A nanobody against an archaeal PRC-barrel protein

A tyrosine in a loop is the only aromatic residue at this site on the PRC-barrel domain-containing protein of Methanobacteriaceae. Its neighbours mix charged and aliphatic side chains. The binder is a nanobody, and each chain is numbered sequentially. Every structure and effect on binding described here comes from computation, not experiment.

Target: MKVTDFLGKRVVDRKAIEIGKVDDLIIEPETAMIKGIVISTGDFGLRRTDLFITPSQIEEVGDYVLLKNEKSDIREVKDSDLE

Starting nanobody: EVQLQASGGGFVQPGGSLRLSCAASGYLGSFLAMGWFRQAPGKEREFVSAITSLSRVVTYYADSVKGRFTISRDNSKNTVYLQMNSLRAEDTATYYCAPLRNIGDRLNLGKIEYWGQGTQVTVSS

Backbone model:
Amino acid sequence: MKVTDFLGKRVVDRKAIEIGKVDDLIIEPETAMIKGIVISTGDFGLRRTDLFITPSQIEEVGDYVLLKNEKSDIREVKDSDLE
Amino acid sequence: EVQLQASGGGFVQPGGSLRLSCAASGYLGSFLAMGWFRQAPGKEREFVSAITSLSRVVTYYADSVKGRFTISRDNSKNTVYLQMNSLRAEDTATYYCAPLRNIGDRLNLGKIEYWGQGTQVTVSS
């Protein structure tokens, strides 16, 4: 799957609740590894909250990205994740 | 364009069973789930059951139908079924199917974009 086809996919948790969209990939260039996936929640209130998952949290990728976890078990992005 | 065909309604005695079908056509890839809803005369339309279109099958039921109704799907036919057992007079309603963009839309019917035509279920002795 091309990265451009993966970006923007709607992301749903294990309860089928939509939690956001695939916003970015965090890679390790030397190994070509995907270290993490940034999910934008699309929340436009007082602040936008981005979530961070690892590839191991993905159950399936199709029209949606289906996660193994509930939203409550998914942490927010930290600055250290983006380095 | 999405099109929905609900069928299988009828007249049945209390304690009886019916199986509703909702056949869908058109592009449904942006929809997460299919839901069944019902509306009795003089009442608002209410949630009955929903099933996801995901590889992980997740189902939801209104409390009033748990243990009596079973939702299922056949992806090869783009069809969702509602098996209704132990029917009661209060189950009398027009039953509608609708695709859901989000599972939360089952509780916020104003978000639902498309409704199938209804099928009448009448439970009476």

The first mutant combines Leu32Val in CDR1, Leu54Phe in CDR2 and Leu107Asp in CDR3. The starting design has no reliable pose, so the leucines have no assignable contacts. The mutant is predicted to bind far more tightly and becomes the current lead. Val32 packs against the target's Val12, Ala16 and Tyr64, and Phe54 against Ala16, Tyr64 and Leu66, while Asp107 makes no lasting contact. Covering this nonpolar patch probably helps, though the three mutations share the credit.

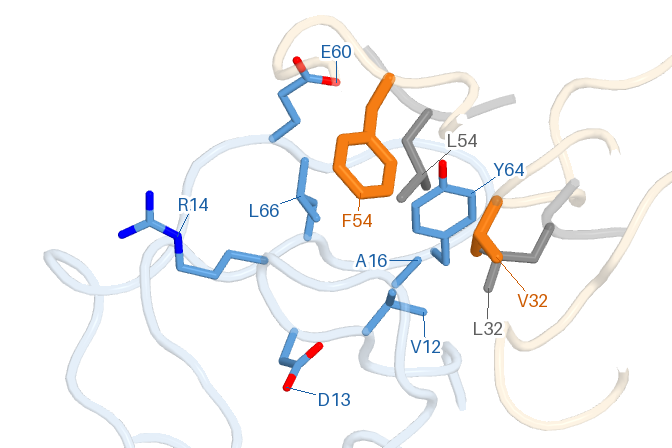
Leu32Val and Leu54Phe near target Val12, Ala16, Tyr64 and Leu66, with old side chains gray, new ones orange and target residues blue. The close-ups each come from a single predicted structure, whose polar contacts are dashed; the description keeps to bonds found in a majority of the models.

The next mutant joins Val32Leu, on that patch, to Ser53Leu and Gly110Asp, at positions without steady target contact. What follows is a large predicted impairment. Leu32 misses Ala16, the other two still make no steady contact, and the binder's Asn102 loses its hydrogen bond to the backbone of target Glu18. A poorer fit at 32 is plausible.

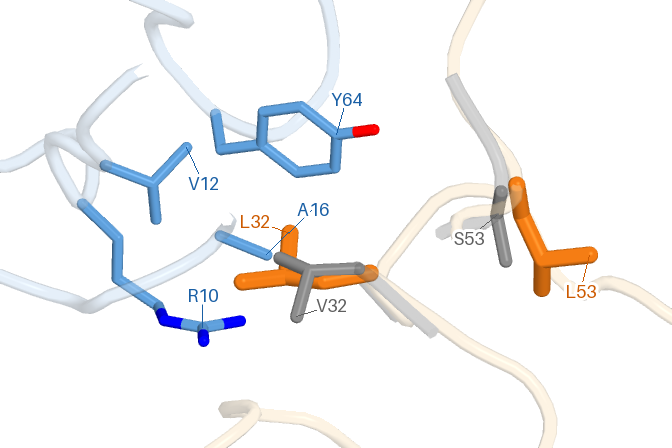
Val32Leu and Ser53Leu, with target Val12, Ala16 and Tyr64.

Val32Leu with Phe54Leu replaces both residues that cover Ala16 and Tyr64. The model says this likely diminishes binding greatly. Both leucines reach the patch, but Leu54 trades Tyr64 for Val12. New hydrogen bonds form to Tyr64 and Arg10, while Asn102 and Ile103 in CDR3 lose theirs to the backbone of Glu18 and Ala16, suggesting that the binder sits differently.

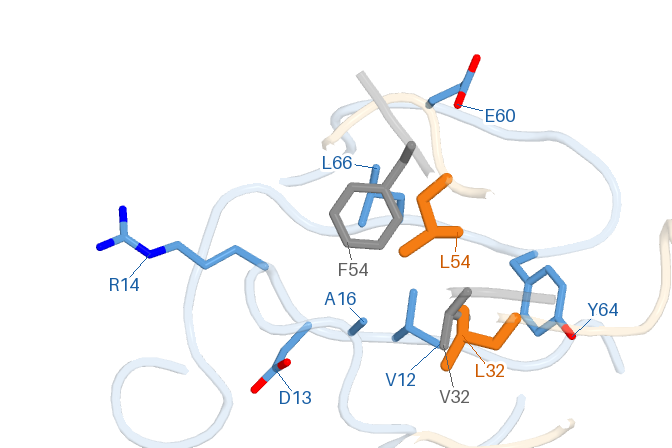
Val32Leu and Phe54Leu, with target Val12, Ala16, Tyr64 and Leu66.

Asn102Tyr alters the CDR3 residue that packs against Glu18 and bonds to its backbone. This mutant is expected to bind about as strongly as the current lead, which keeps Asn102. The ring lies against the target's Arg10, Val12 and Glu18, and its wider packing may offset the lost hydrogen bond.

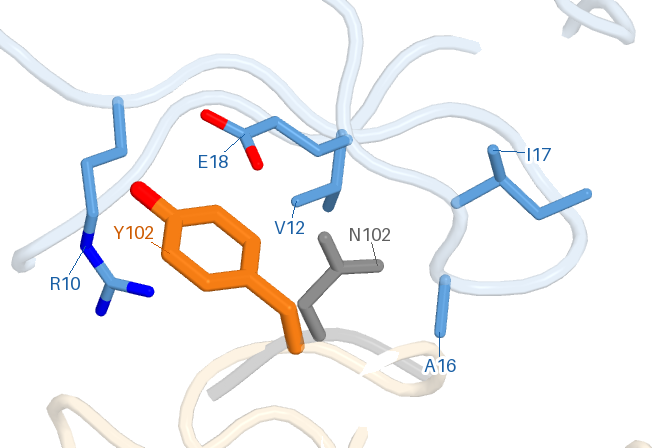
Asn102Tyr, with target Arg10, Val12 and Glu18.

Gly29Trp, Val32Tyr and Arg56Trp come together. Gly29 only grazes Asp63 and Tyr64, Val32 sits on the patch, and Arg56 in CDR2 lies against the target's Arg14 and forms a salt bridge with Glu59. The computed verdict is strongly unfavorable. No reliable pose remains; three large aromatic side chains may be more than the interface can accommodate.

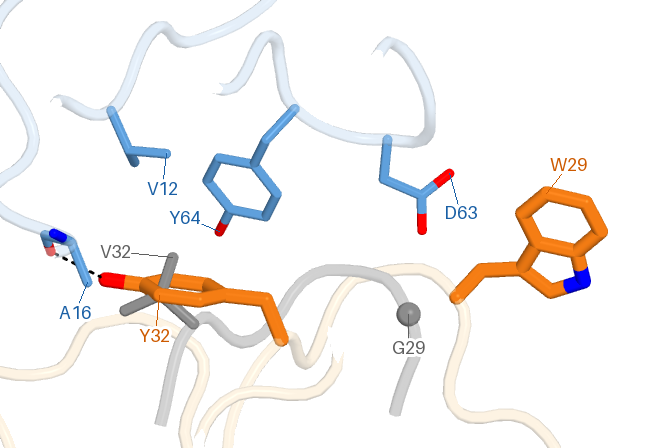
Gly29Trp and Val32Tyr, with target Val12, Ala16, Asp63 and Tyr64.

Arg101Tyr changes a CDR3 residue whose backbone bonds to target Arg10 and whose charge lies close to that arginine's. The mutant is predicted to bind far more weakly. The backbone bond survives and the like-charge pairing disappears, but in CDR1 Tyr27 loses its hold on Asp63 as Ser30 bonds there instead. Arg101 may help position the loops, although the contacts do not settle the cause.

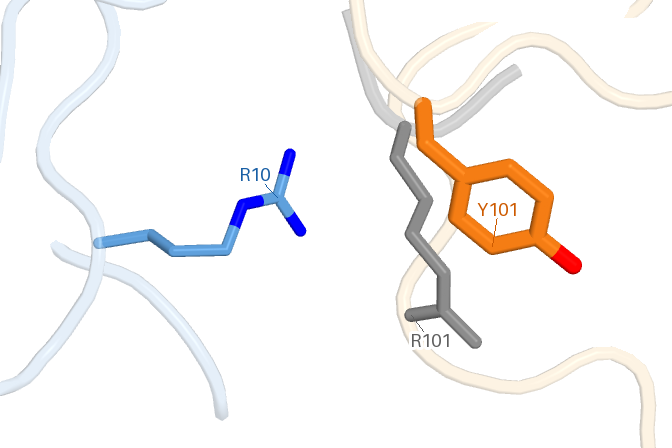
Arg101Tyr beside target Arg10.

Val32Thr swaps a methyl for a hydroxyl in the side chain touching Val12, Ala16 and Tyr64. The modelled result is a severe impairment. No dependable pose is found. Threonine has nearly the shape of valine, so the likely cost is placing a polar group against a nonpolar surface.

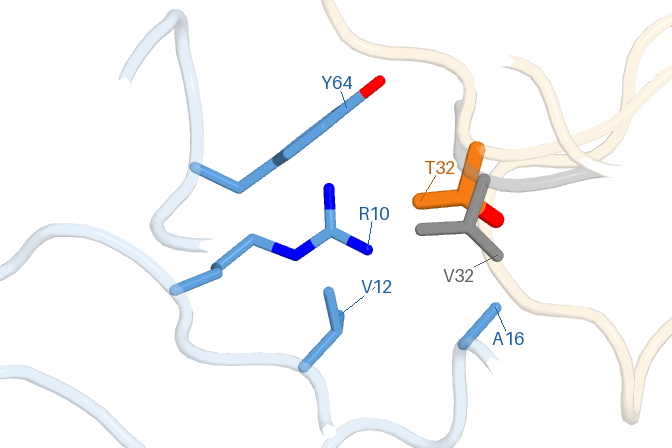
Val32Thr, with target Val12, Ala16 and Tyr64.

Val32Leu alone lengthens the same side chain by one carbon. According to the model, it likely weakens binding greatly. Of valine's three partners, Leu32 keeps only Tyr64, and the neighbouring CDR1 contacts rearrange. Position 32 appears to need compactness as well as hydrophobicity, and this mutation could by itself explain the losses in the earlier mutants containing it.

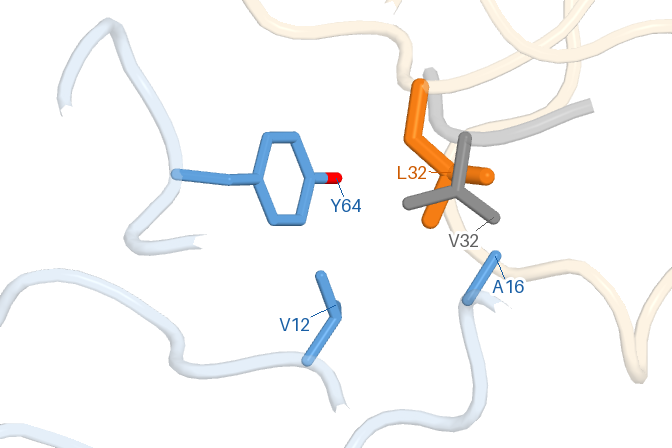
Val32Leu, with target Val12, Ala16 and Tyr64.

Tyr27Phe and Gly29Phe both lie in CDR1, where Tyr27 packs against and hydrogen-bonds to Asp63, and Gly29 brushes Asp63 and Tyr64. The mutant is expected to bind much less strongly than the current lead. Its pose is uncertain. Either the missing hydroxyl or a ring in place of glycine could be responsible.

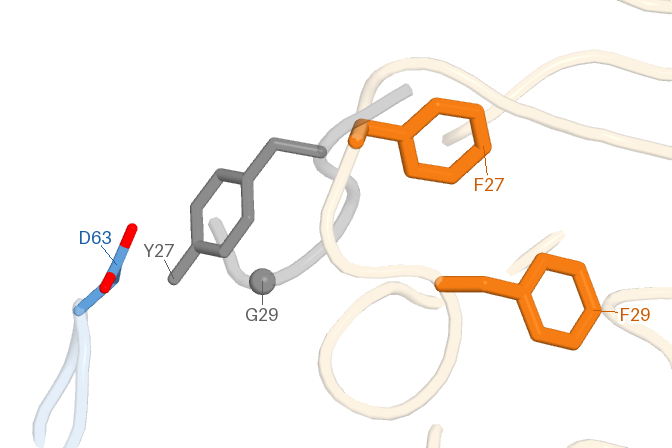
Tyr27Phe and Gly29Phe laid onto the current lead's pose, with target Asp63.

Phe31Tyr, at a residue whose backbone bonds to Tyr64, is combined with Val32Leu and Phe54Leu on the patch. The prediction is strongly unfavorable. Both leucines touch Val12, Ala16 and Tyr64, but Tyr31 hardly meets Tyr64, Tyr27 leaves Asp63 and Asn102 loses its bond to Glu18. With Val32Leu present, little can be inferred about Tyr31 itself.

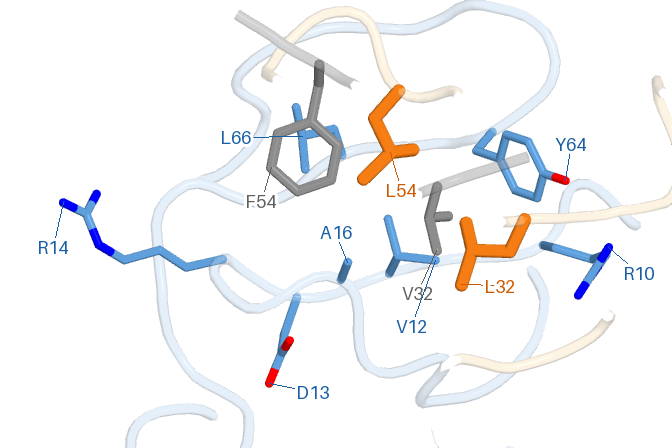
Val32Leu and Phe54Leu, with target Val12, Ala16, Tyr64 and Leu66.

Phe54Leu alone removes the ring that rests on Ala16, Tyr64 and Leu66. Predicted binding is much weaker than for the current lead. Leucine touches the same three residues, so the contacts do not explain the loss. A broad, flat ring may simply cover them more closely.

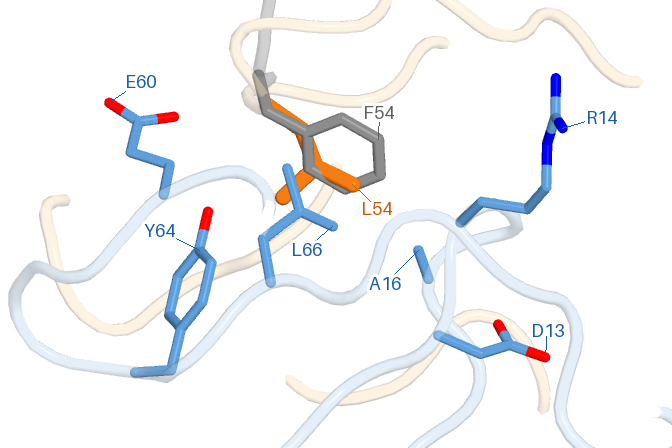
Phe54Leu, with target Ala16, Tyr64 and Leu66.

Thr52Trp enlarges a CDR2 residue that only just reaches Ala16. A large computed impairment follows. The binder no longer adopts a reliable pose, probably because there is no room for an indole so near the target loop.

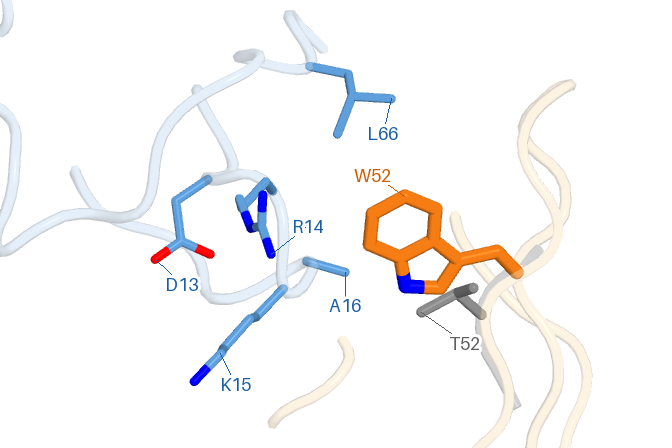
Thr52Trp, with target Arg14, Lys15 and Ala16.

Tyr27Phe with Phe31Trp changes the CDR1 residues bonded to Asp63 and, through the backbone, to Tyr64. The model indicates that binding likely falls sharply. Both hydrogen bonds vanish, and the new rings barely reach their partners. CDR2 gains contacts, but Val32 leaves Val12 and Asn102 leaves Glu18. The bonds from CDR1 seem to steady the wider interface, though neither mutation is tested alone.

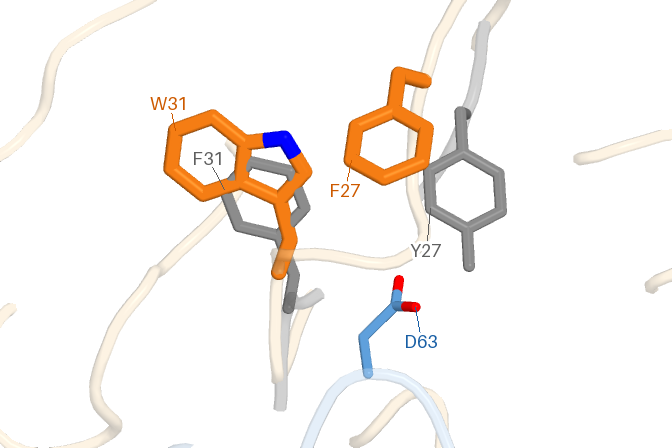
Tyr27Phe and Phe31Trp, with target Asp63.

Ser53Leu alone alters a CDR2 position that has no steady target contact. This mutant is predicted to bind more strongly and becomes the current lead. Leu53 has no steady contact either, so any benefit is presumably indirect, perhaps through the shape of the loop bearing Phe54. Its earlier appearance alongside Val32Leu and Gly110Asp gave no sign of this.

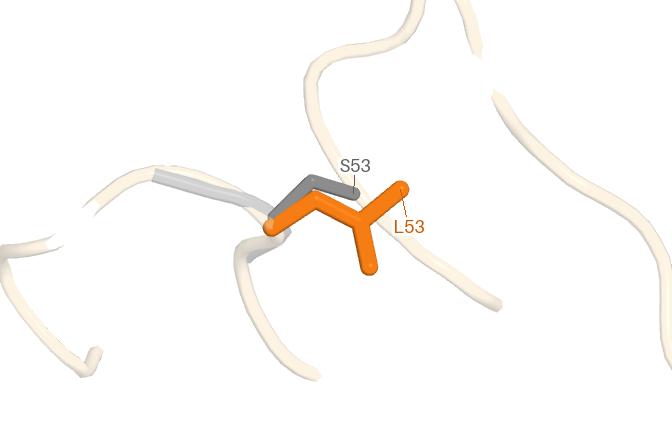
Ser53Leu, with no target residue near enough to be drawn.

Arg56Ile and Gly104Leu are added to this design. Arg56 pairs with Glu59 but also lies against the like-charged Arg14, while Gly104 in CDR3 has no steady partner. The computed effect is favorable, and both mutations join the current lead. Ile56 packs against Arg14, Glu59 and Leu66, Leu104 meets Ile17, and Phe54 now reaches Arg14 too. Added packing and relief of repulsion may outweigh the lost salt bridge, but the two contributions cannot be separated.

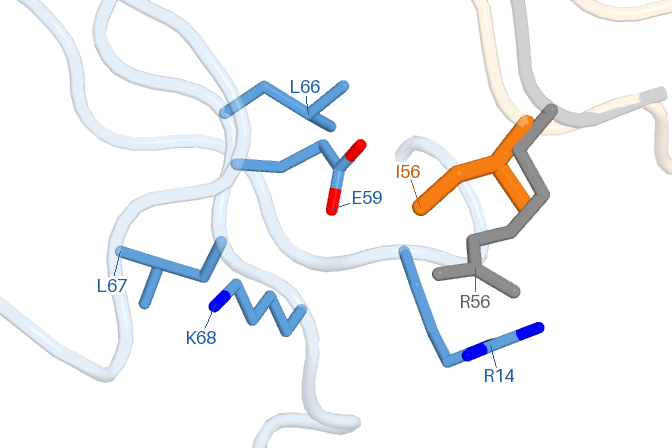
Arg56Ile, with target Arg14, Glu59 and Leu66.

Tyr27Leu and Phe54Asp replace the tyrosine bonded to Asp63 and the ring lying on Arg14, Ala16, Tyr64 and Leu66. The mutant is predicted to bind far more weakly. It has no reliable pose. Leucine cannot supply the side-chain hydrogen bond, and aspartate would bring a charge to a largely nonpolar patch; either could be costly.

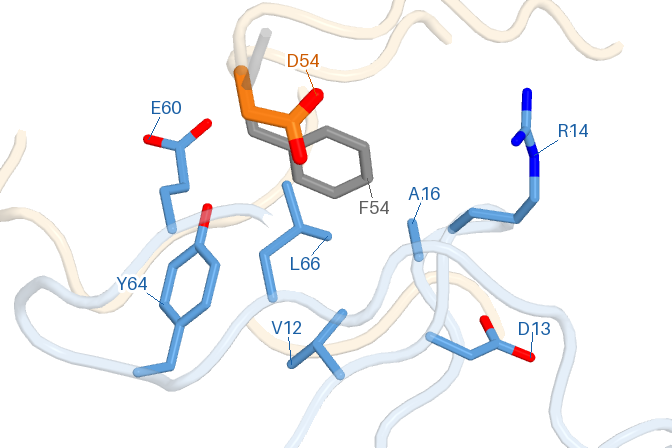
Phe54Asp laid onto the current lead's pose, with target Arg14, Ala16, Tyr64 and Leu66.

The best design carries Leu32Val, Ser53Leu, Leu54Phe, Arg56Ile, Gly104Leu and Leu107Asp. It has a confidently modelled interface and is predicted to bind far better than the starting nanobody.

Final nanobody: EVQLQASGGGFVQPGGSLRLSCAASGYLGSFVAMGWFRQAPGKEREFVSAITLFSIVVTYYADSVKGRFTISRDNSKNTVYLQMNSLRAEDTATYYCAPLRNILDRDNLGKIEYWGQGTQVTVSS

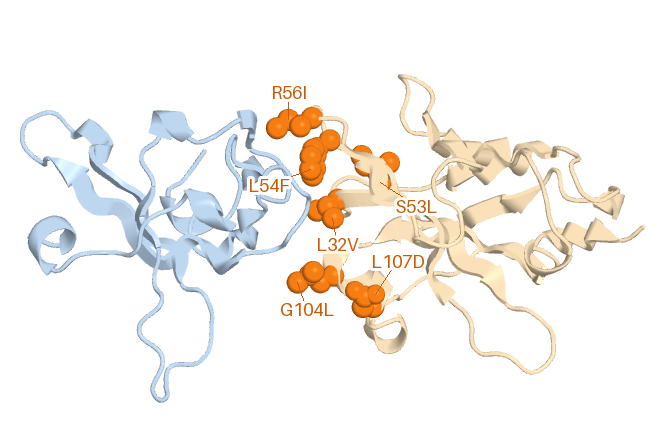
The final complex, with the target pale blue, the binder pale orange and side chains that differ from the start as orange spheres.

The predictions favor a binder that closely covers the target's Val12, Ala16, Tyr64 and Leu66, using a compact, nonpolar valine at 32 and an aromatic phenylalanine at 54. Aliphatic residues at 56 and 104, favored as a pair, extend the packing toward Arg14 and Ile17, and leucine at 53 helps without steady contact.

Hydrogen bonds surround this core. The binder's Tyr27 bonds to Asp63, Ser55 to Glu60 and framework Tyr60 to the backbone of Lys15, while the backbones of Ser30, Phe31, Arg101 and Ile103 engage Arg10, Tyr64 and Ala16. Position 102 accepts asparagine or tyrosine. The predictions disfavor a longer or polar residue at 32, leucine at 54, tryptophan at 52 and tyrosine in place of Arg101. On the evidence of combined mutants only, they also argue against losing the Tyr27 hydroxyl, adding bulk at 29 or 31, or placing a charge at 54.